Engineer: What surface does this antibody Fv cover on its target, an S100/CaBP-9k-type calcium-binding protein from ray-finned fish?

Target: MASPGRTELENAIVMLVTEFHDAAKTNTATMQSNEFKSLVSKQLSTLVKESDDQKIVAELMTKMKVKDQENITFGEFWVLVQLLATQVYSEKTEDCKCKLL

Starting antibody: VH: QVQLVQSGAEVKKPGASVKVSCKAFGYDFLFSRIHWVRQAPGQGLEWVGWINLLLLRTRYAQKFQGRVTMTRDTSISTAYMELSRLRSDDTAVYYCARAPYLRPTAMDSWGQGTMVTVSS VL: DIQMTQSPSSVSASVGDRVTIACQASQYISSYLNWYQQRPGKAPQLLIYKASSLQSGVPSRFSGSGSGTDFTLTINSLQPEDFATYYCQQGRSSPYTFGGGTKLEIK

The two are predicted to dock like this:
């Protein structure tokens, strides 16, 4: 009857999609620029400092190669996710104190 | 075309502080690290630290911990390094260098250097 | 801290020669090793990143090799503009230490 539960990794993927859709209150297919700014400042504030600054948000959208700032797609948002994850991963591996056994 | 332009030479007395600026042109300022590297006259290169401009995280070499602060001002695409309680052995050329986010420890663009002289 | 040892500290060579510079890390650094050239009075310039990848704009006569702890920079067919000091630098863990440098002098 009940479906098997998703793994933690599968849940993380679903949460990324869900957070995008929840932020896209006007149109569930795309976010407006003000909705994007709100998502970053409320959900990504530890990874993007001063994210309530419009200049910071504008630079993010430029890096994401957003084509229409009032119709930010999930694919464009995914570029930001990749960028943040890559930076977190890089810092994590630099702090690794690996011992050879 | 990535370009880093640093502030001019400084002469300081022991115990003072110096703040060196590094203005960036021609790339996405936030999506890089700025490393600071110094070179005493006739000597090799010594890594001081880095700042991740997006995450606003820093790492400093232990010998500078407590004496160095790295900051940035995104409105003018400028990074700063401030070194306090200067000693004569802090006399060096101080370089800023950019590393892109995909290669965060490979310094692919360098400023022209800022000579800091500490003398009584 | 990971210490980087370069050898030789200086080398004299003629135009057209092949020059090899060695760099050894005190700990395993995988392939996180960069090479820089510094001409007199100038800022360093990146030559090689990740042990063997040639930076854009760098002539193909430069090459890098190695992994783990032992690394080599090779300059094939030395040119007059290659007169400079060369530094290795590890990018595996903070602090991102440099070697002591190798000064290349043209005979």
């Amino acid at each position: 009857m009940a479906s098997p539960g998703r793994t933690e990794l599968e849940n993380a993927i679903v949460m990324l999609v869900t957070e995008f859709h929840d932020a896209a209150k006007t149109n569930t297919a795309t976010m407006q620029s003000n909705e994007f700014k709100s998502l970053v400042s409320k959900q990504l504030s530890t990874l993007v400092k001063e994210s309530d600054d419009q200049k910071i948000v504008a630079e993010l959208m430029t890096k994401m190669k957003v084509k229409d700032q009032e119709n930010i797609t999930f694919g464009e948002f995914w570029v930001l996710v990749q960028l943040l994850a890559t930076q977190v991963y890089s810092e994590k591996t630099e702090d690794c104190k690996c011992k050879l056994l | 075309q990535v370009q880093l332009v640093q502030s001019g030479a400084e002469v300081k007395k022991p115990g003072a502080s110096v703040k060196v600026s590094c203005k960036a042109f021609g790339y996405d300022f936030l999506f890089s690290r700025i490393h600071w590297v110094r070179q005493a006259p006739g000597q090799g290169l010594e890594w001081v630290g880095w700042i991740n401009l997006l995450l606003l995280r820093t790492r400093y070499a232990q010998k500078f911990q407590g004496r160095v602060t790295m900051t940035r001002d995104t409105s003018i695409s400028t990074a700063y390094m401030e070194l306090s309680r200067l000693r004569s052995d802090d006399t060096a050329v101080y370089y800023c260098a950019r590393a892109p986010y995909l290669r965060p420890t490979a310094m692919d663009s360098w400023g022209q250097g800022t000579m800091v002289t500490v003398s009584s | 801290d990971i210490q980087m040892t370069q050898s030789p500290s200086s080398v004299s060579a003629s135009v057209g020669d092949r020059v090899t510079i060695a760099c050894q890390a005190s700990q395993y650094i995988s392939s996180y090793l960069n090479w820089y050239q510094q001409r007199p009075g100038k800022a360093p310039q990146l030559l090689i990143y990740k042990a063997s990848s040639l930076q854009s704009g760098v002539p193909s006569r430069f090459s890098g090799s190695g992994s783990g702890t032992d690394f080599t920079l090779t300059i094939n067919s030395l040119q007059p503009e290659d007169f400079a000091t060369y530094y290795c630098q590890q990018g595996r863990s903070s602090p991102y230490t440099f070697g002591g440098g190798t000064k290349l002098e043209i005979k």

Analyst: Mostly two helical stretches and their adjoining loops. Target L47, I56, L60, L83 and L84 offer hydrophobic surface, alongside basic K49 and K63 and acidic E91, E94 and D95. Numbering is sequential along each chain. All structures and binding effects here come from prediction, not from experiment.

Engineer: The first trial changes heavy-chain F to E at position 31 and R to L at position 33. What is the expected effect?

Analyst: Heavy-chain F31 rests against target E59, L60, K63 and L83, while R33 forms a salt bridge with target E94. The pair is expected to diminish binding. No reliable pose emerges, but losing both aromatic packing and a charge pair is a plausible cause.

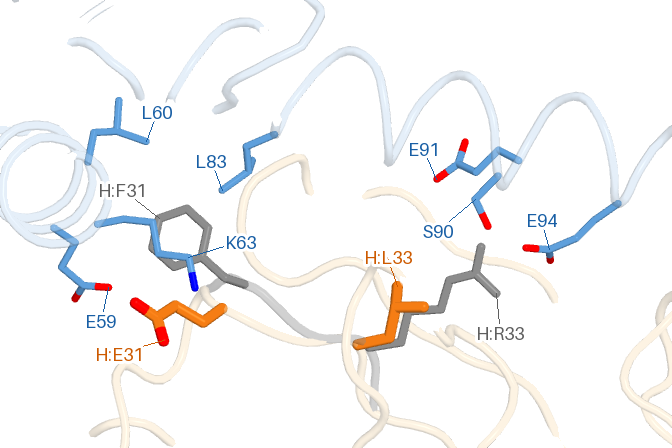
Heavy-chain F to E at position 31 and R to L at position 33 are overlaid on the starting pose, old side chains gray, new ones orange, and target residues, including L60 and E94, blue. The close-ups each come from a single predicted structure, whose polar contacts are dashed; the text follows the consensus of the predictions, so the two can differ.

Engineer: Do heavy-chain Y to F at position 101 and light-chain S to N at position 94 strengthen or weaken the complex?

Analyst: The tyrosine contacts target L83 and T86; the serine grazes target E94. The mutations are predicted to strengthen it greatly, and this becomes the parent sequence. Heavy-chain F101 meets target L83 and Q87, while light-chain N94 hydrogen-bonds to target D95 and, backbone to backbone, E94. The less polar ring, the added bonds or both may help.

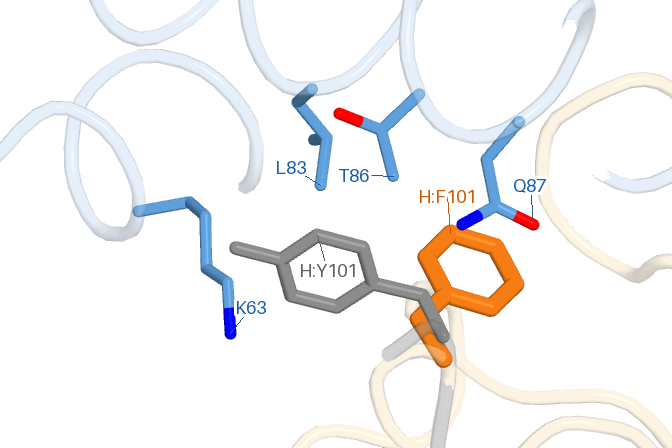
Heavy-chain Y to F at position 101 is shown with target L83, T86 and Q87.

Engineer: With heavy-chain L to G at position 56 and light-chain N to S at position 94, is binding tightened or loosened?

Analyst: The leucine touches target K49; the asparagine bonds to target E94 and D95. Seemingly neither, in the prediction, so the parent sequence stays. Serine keeps only the backbone bond and glycine scarcely reaches K49, but new hydrogen bonds elsewhere may compensate.

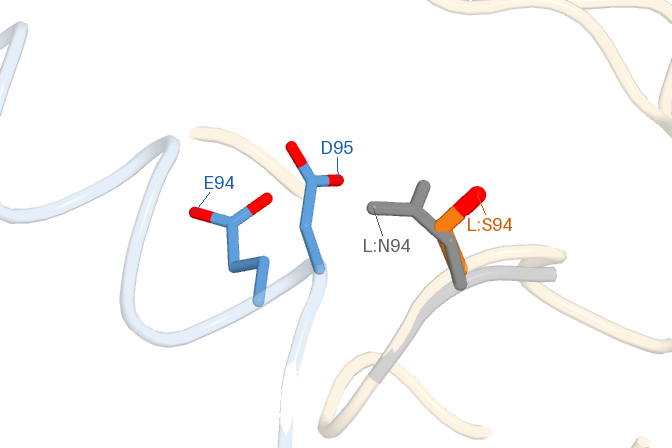
Light-chain N to S at position 94 appears beside target E94 and D95.

Engineer: What should heavy-chain F to T at position 31 and N to I at position 52 do?

Analyst: The ring covers the patch around target L60; the asparagine hydrogen-bonds to target Q87. They are expected to diminish binding sharply, with no dependable pose. Threonine is probably too small to replace the ring, and isoleucine's side chain cannot hydrogen-bond.

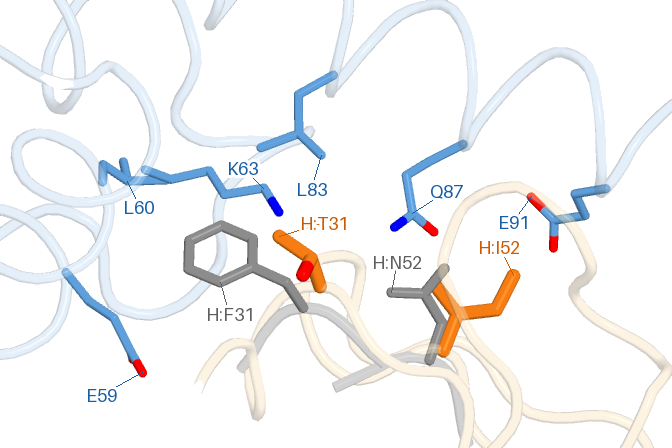
Heavy-chain F to T at position 31 and N to I at position 52 appear with target L60, L83 and Q87.

Engineer: How does the complex respond to heavy-chain L to R at position 56 with light-chain N to S at position 94?

Analyst: The old residues again contact target K49, and E94 and D95, respectively. This pair is predicted to weaken it greatly. Arginine gains a salt bridge to target E50, while serine loses both hydrogen bonds. Serine was tolerated alongside glycine, which casts suspicion on arginine, but the contacts don't explain so large a drop.

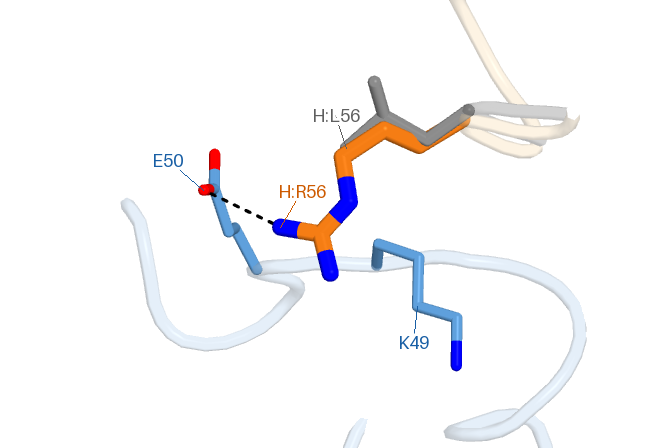
Heavy-chain L to R at position 56 is drawn with target K49 and E50.

Engineer: Is binding tighter or looser with heavy-chain L to Q at position 56 and T to N at position 105?

Analyst: The leucine lies against target K49; the threonine brushes target E94. Apparently neither, as modelled. Glutamine still reaches K49 and asparagine has no stable partner, suggesting neither original side chain is essential.

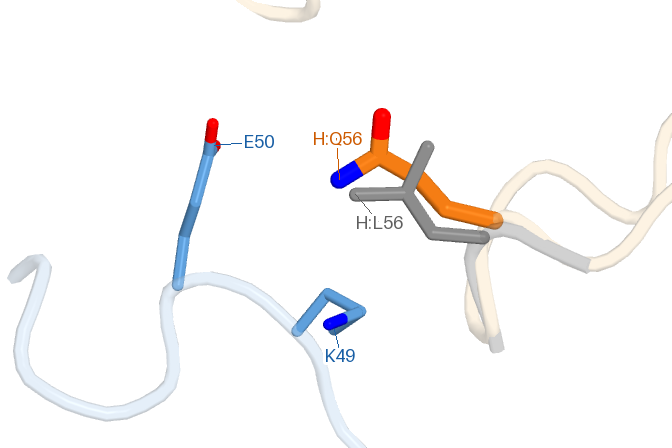
Heavy-chain L to Q at position 56 appears near target K49 and E50.

Engineer: What is expected from heavy-chain L to F at position 55 and R to T at position 57?

Analyst: In CDR-H2, the leucine contacts target L47 and Q87, and the arginine pairs with target E91. The mutations are expected to enhance binding, and both join the parent sequence. Phenylalanine additionally reaches target L84 and V88 and makes a backbone hydrogen bond with K49; threonine hydrogen-bonds to E91. Broader hydrophobic coverage may outweigh the lost salt bridge.

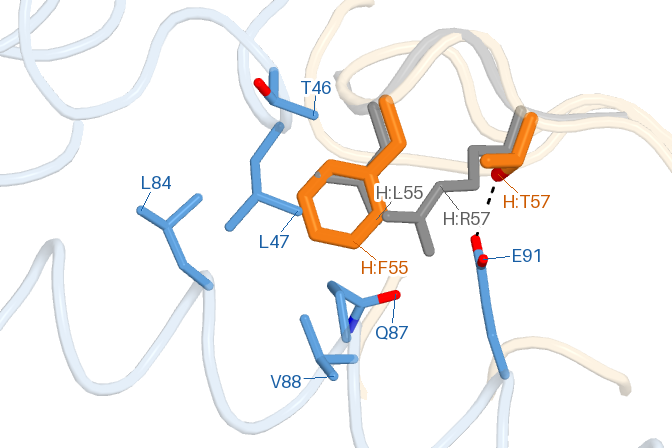
Heavy-chain L to F at position 55 and R to T at position 57 appear with target L47, L84, V88 and E91.

Engineer: Do heavy-chain R to V at position 33 and light-chain Y to Q at position 28 strengthen or weaken the complex?

Analyst: The arginine pairs with target E94; the tyrosine has no lasting contact. They are predicted to weaken it severely, leaving the pose uncertain. Losing the salt bridge is the likelier cause.

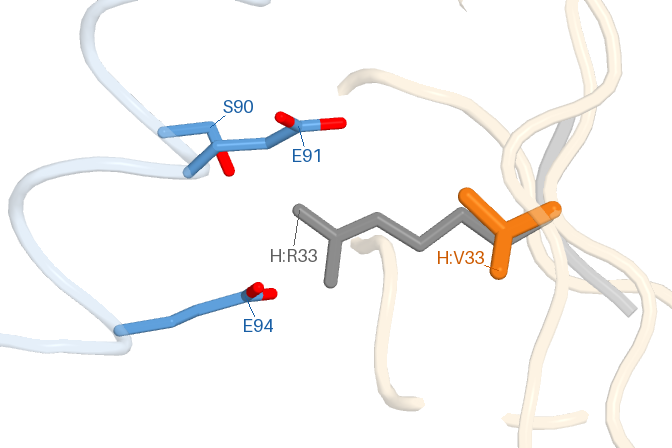
Heavy-chain R to V at position 33 is shown with target S90, E91 and E94.

Engineer: With light-chain N to S at position 94 and Y to L at position 96, does binding tighten or loosen?

Analyst: Both old residues hydrogen-bond to target E94, and the asparagine also to D95. Neither, by the look of the prediction. Serine retains the backbone bond and leucine makes no consistent contact, so these side-chain bonds seem dispensable.

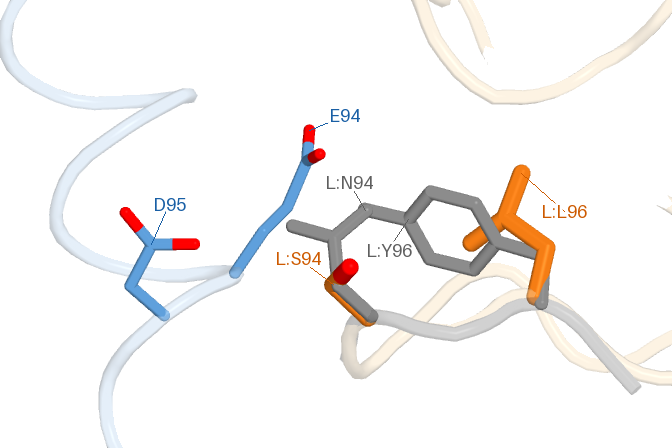
Light-chain N to S at position 94 and Y to L at position 96 appear with target E94 and D95.

Engineer: What effect should heavy-chain L to E at position 102 and light-chain Y to R at position 96 have?

Analyst: The leucine has no regular target partner; the tyrosine touches and bonds to target E94. They are expected to enhance binding, and both are carried forward. Glutamate forms a salt bridge with target K63, and arginine another with E94. Charge matching probably helps, though their shares cannot be separated.

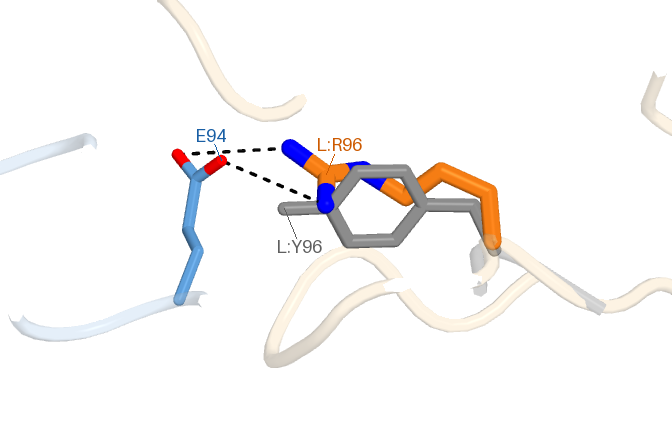
Light-chain Y to R at position 96 is drawn beside target E94.

Engineer: Is the complex stronger or weaker with heavy-chain T to R at position 57 and light-chain N to S at position 94?

Analyst: The threonine bonds to target E91, the asparagine to E94 and D95. Weaker, the prediction says. Arginine pairs with E91, but heavy-chain R59 loses its own bridge there, and serine loses both bonds. The two arginines may compete for one carboxylate.

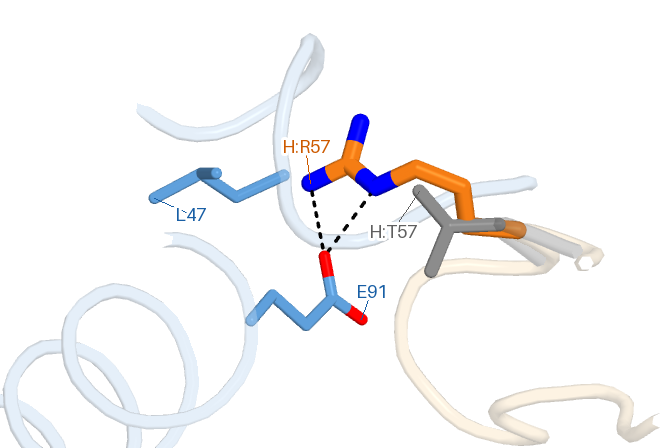
Heavy-chain T to R at position 57 appears with target L47 and E91.

Engineer: Do heavy-chain L to E at position 54 and light-chain R to A at position 96 tighten or loosen binding?

Analyst: The leucine shares a backbone hydrogen bond with target K49; the arginine pairs with target E94. Predicted binding is loosened drastically, without a trustworthy pose. Alanine cannot keep the salt bridge, and glutamate may bring charge against hydrophobic surface.

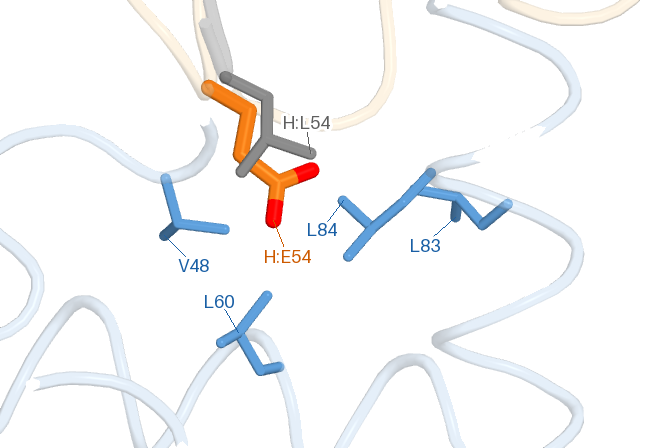
Heavy-chain L to E at position 54 is overlaid on the parent sequence's pose near target V48, L60, L83 and L84.

Engineer: What about heavy-chain W to K at position 50 and F to H at position 55?

Analyst: Both rings touch target E91, and the phenylalanine also covers L47, L84, Q87 and V88. The pair is expected to diminish binding. Lysine bridges to target E91 and E94, but histidine retains only L47 and E91. New charge pairs apparently cannot repay the lost packing.

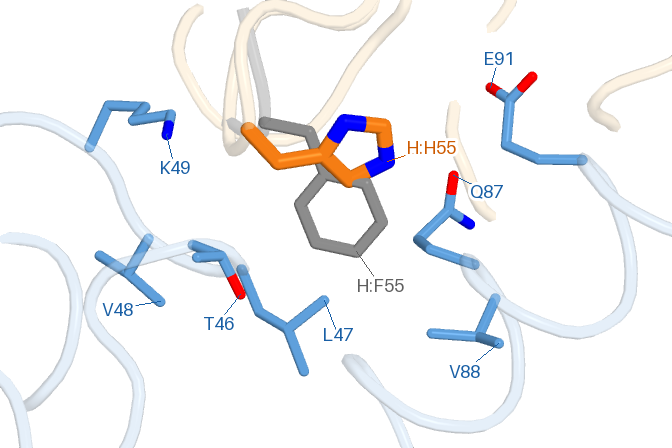
Heavy-chain F to H at position 55 is shown with target L47, V88 and E91.

Engineer: Do heavy-chain F to W at position 31 and R to N at position 33 strengthen or weaken the complex?

Analyst: The phenylalanine contacts target E59, L60, K63 and L83; the arginine engages target S90 and E94. They are predicted to weaken it greatly. Tryptophan keeps all but E59, whereas asparagine merely skims target Q87, again suggesting that the arginine matters.

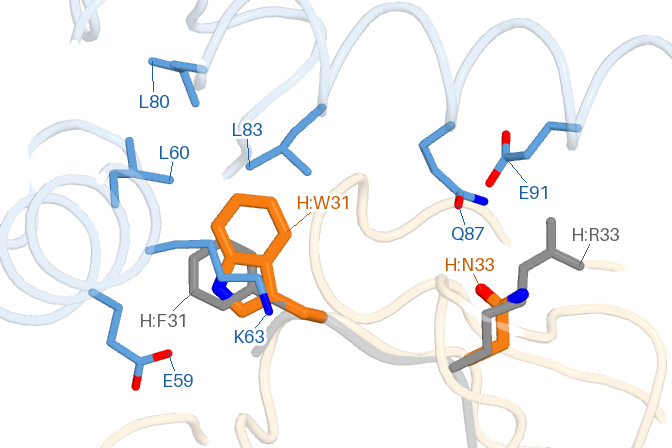
Heavy-chain F to W at position 31 and R to N at position 33 appear with target L60, K63, L83 and Q87.

Engineer: With heavy-chain R to Y at position 59 and F to Y at position 101, is binding tightened or loosened?

Analyst: The arginine bridges target E91 and D95; the phenylalanine meets target L83 and Q87. Loosened, going by the prediction. Heavy-chain Y101 keeps both contacts while Y59 hardly reaches D95, so the missing salt bridges may be responsible, though the added hydroxyl at 101 could contribute.

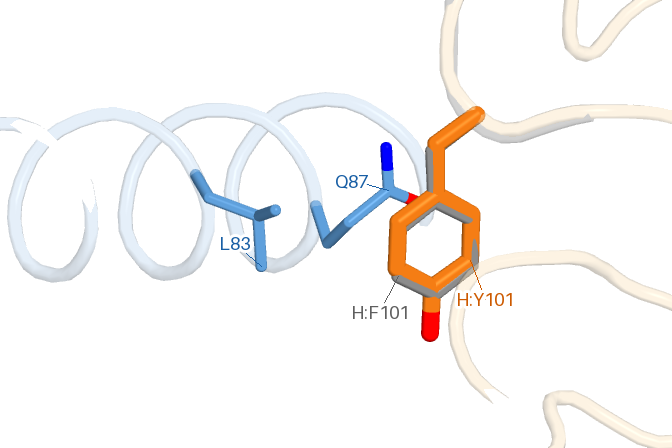
Heavy-chain F to Y at position 101 appears beside target L83 and Q87.

Engineer: Which variant ranks highest overall?

Analyst: The one with heavy-chain F55, T57, F101 and E102 and light-chain N94 and R96, predicted to bind far better than the start.

Its sequence: VH: QVQLVQSGAEVKKPGASVKVSCKAFGYDFLFSRIHWVRQAPGQGLEWVGWINLLFLTTRYAQKFQGRVTMTRDTSISTAYMELSRLRSDDTAVYYCARAPFERPTAMDSWGQGTMVTVSS VL: DIQMTQSPSSVSASVGDRVTIACQASQYISSYLNWYQQRPGKAPQLLIYKASSLQSGVPSRFSGSGSGTDFTLTINSLQPEDFATYYCQQGRSNPRTFGGGTKLEIK

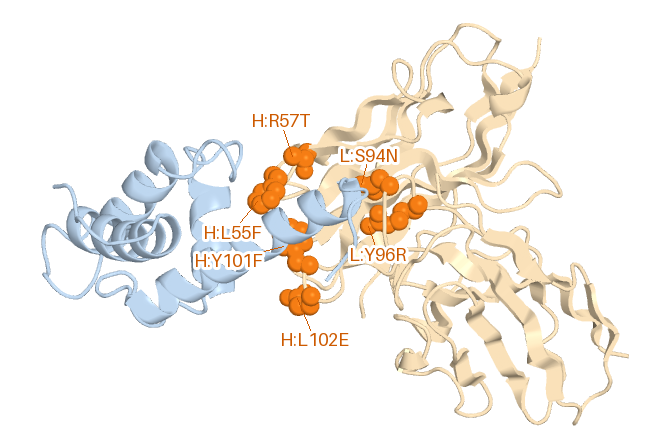
The whole complex shows the target in pale blue and the antibody in pale orange, with side chains that differ from the start as orange spheres.

Engineer: What does this target want from a binder?

Analyst: Mutations came in pairs, so individual roles are inferred. The predictions favor phenylalanines at heavy-chain 31, 55 and 101, covering target L47, L60, L83, L84 and V88. They favor arginines at heavy-chain 33 and 59 and light-chain 96 against target E91, E94 and D95, glutamate at heavy-chain 102 facing target K63, and small, polar threonine at heavy-chain 57.

Light-chain 94 can tolerate serine, and heavy-chain 56 glycine or glutamine. The predictions argue against replacing heavy-chain R33, shrinking the rings, or putting charge at heavy-chain 50, 54 or 56: an extra salt bridge alone does not ensure a better design.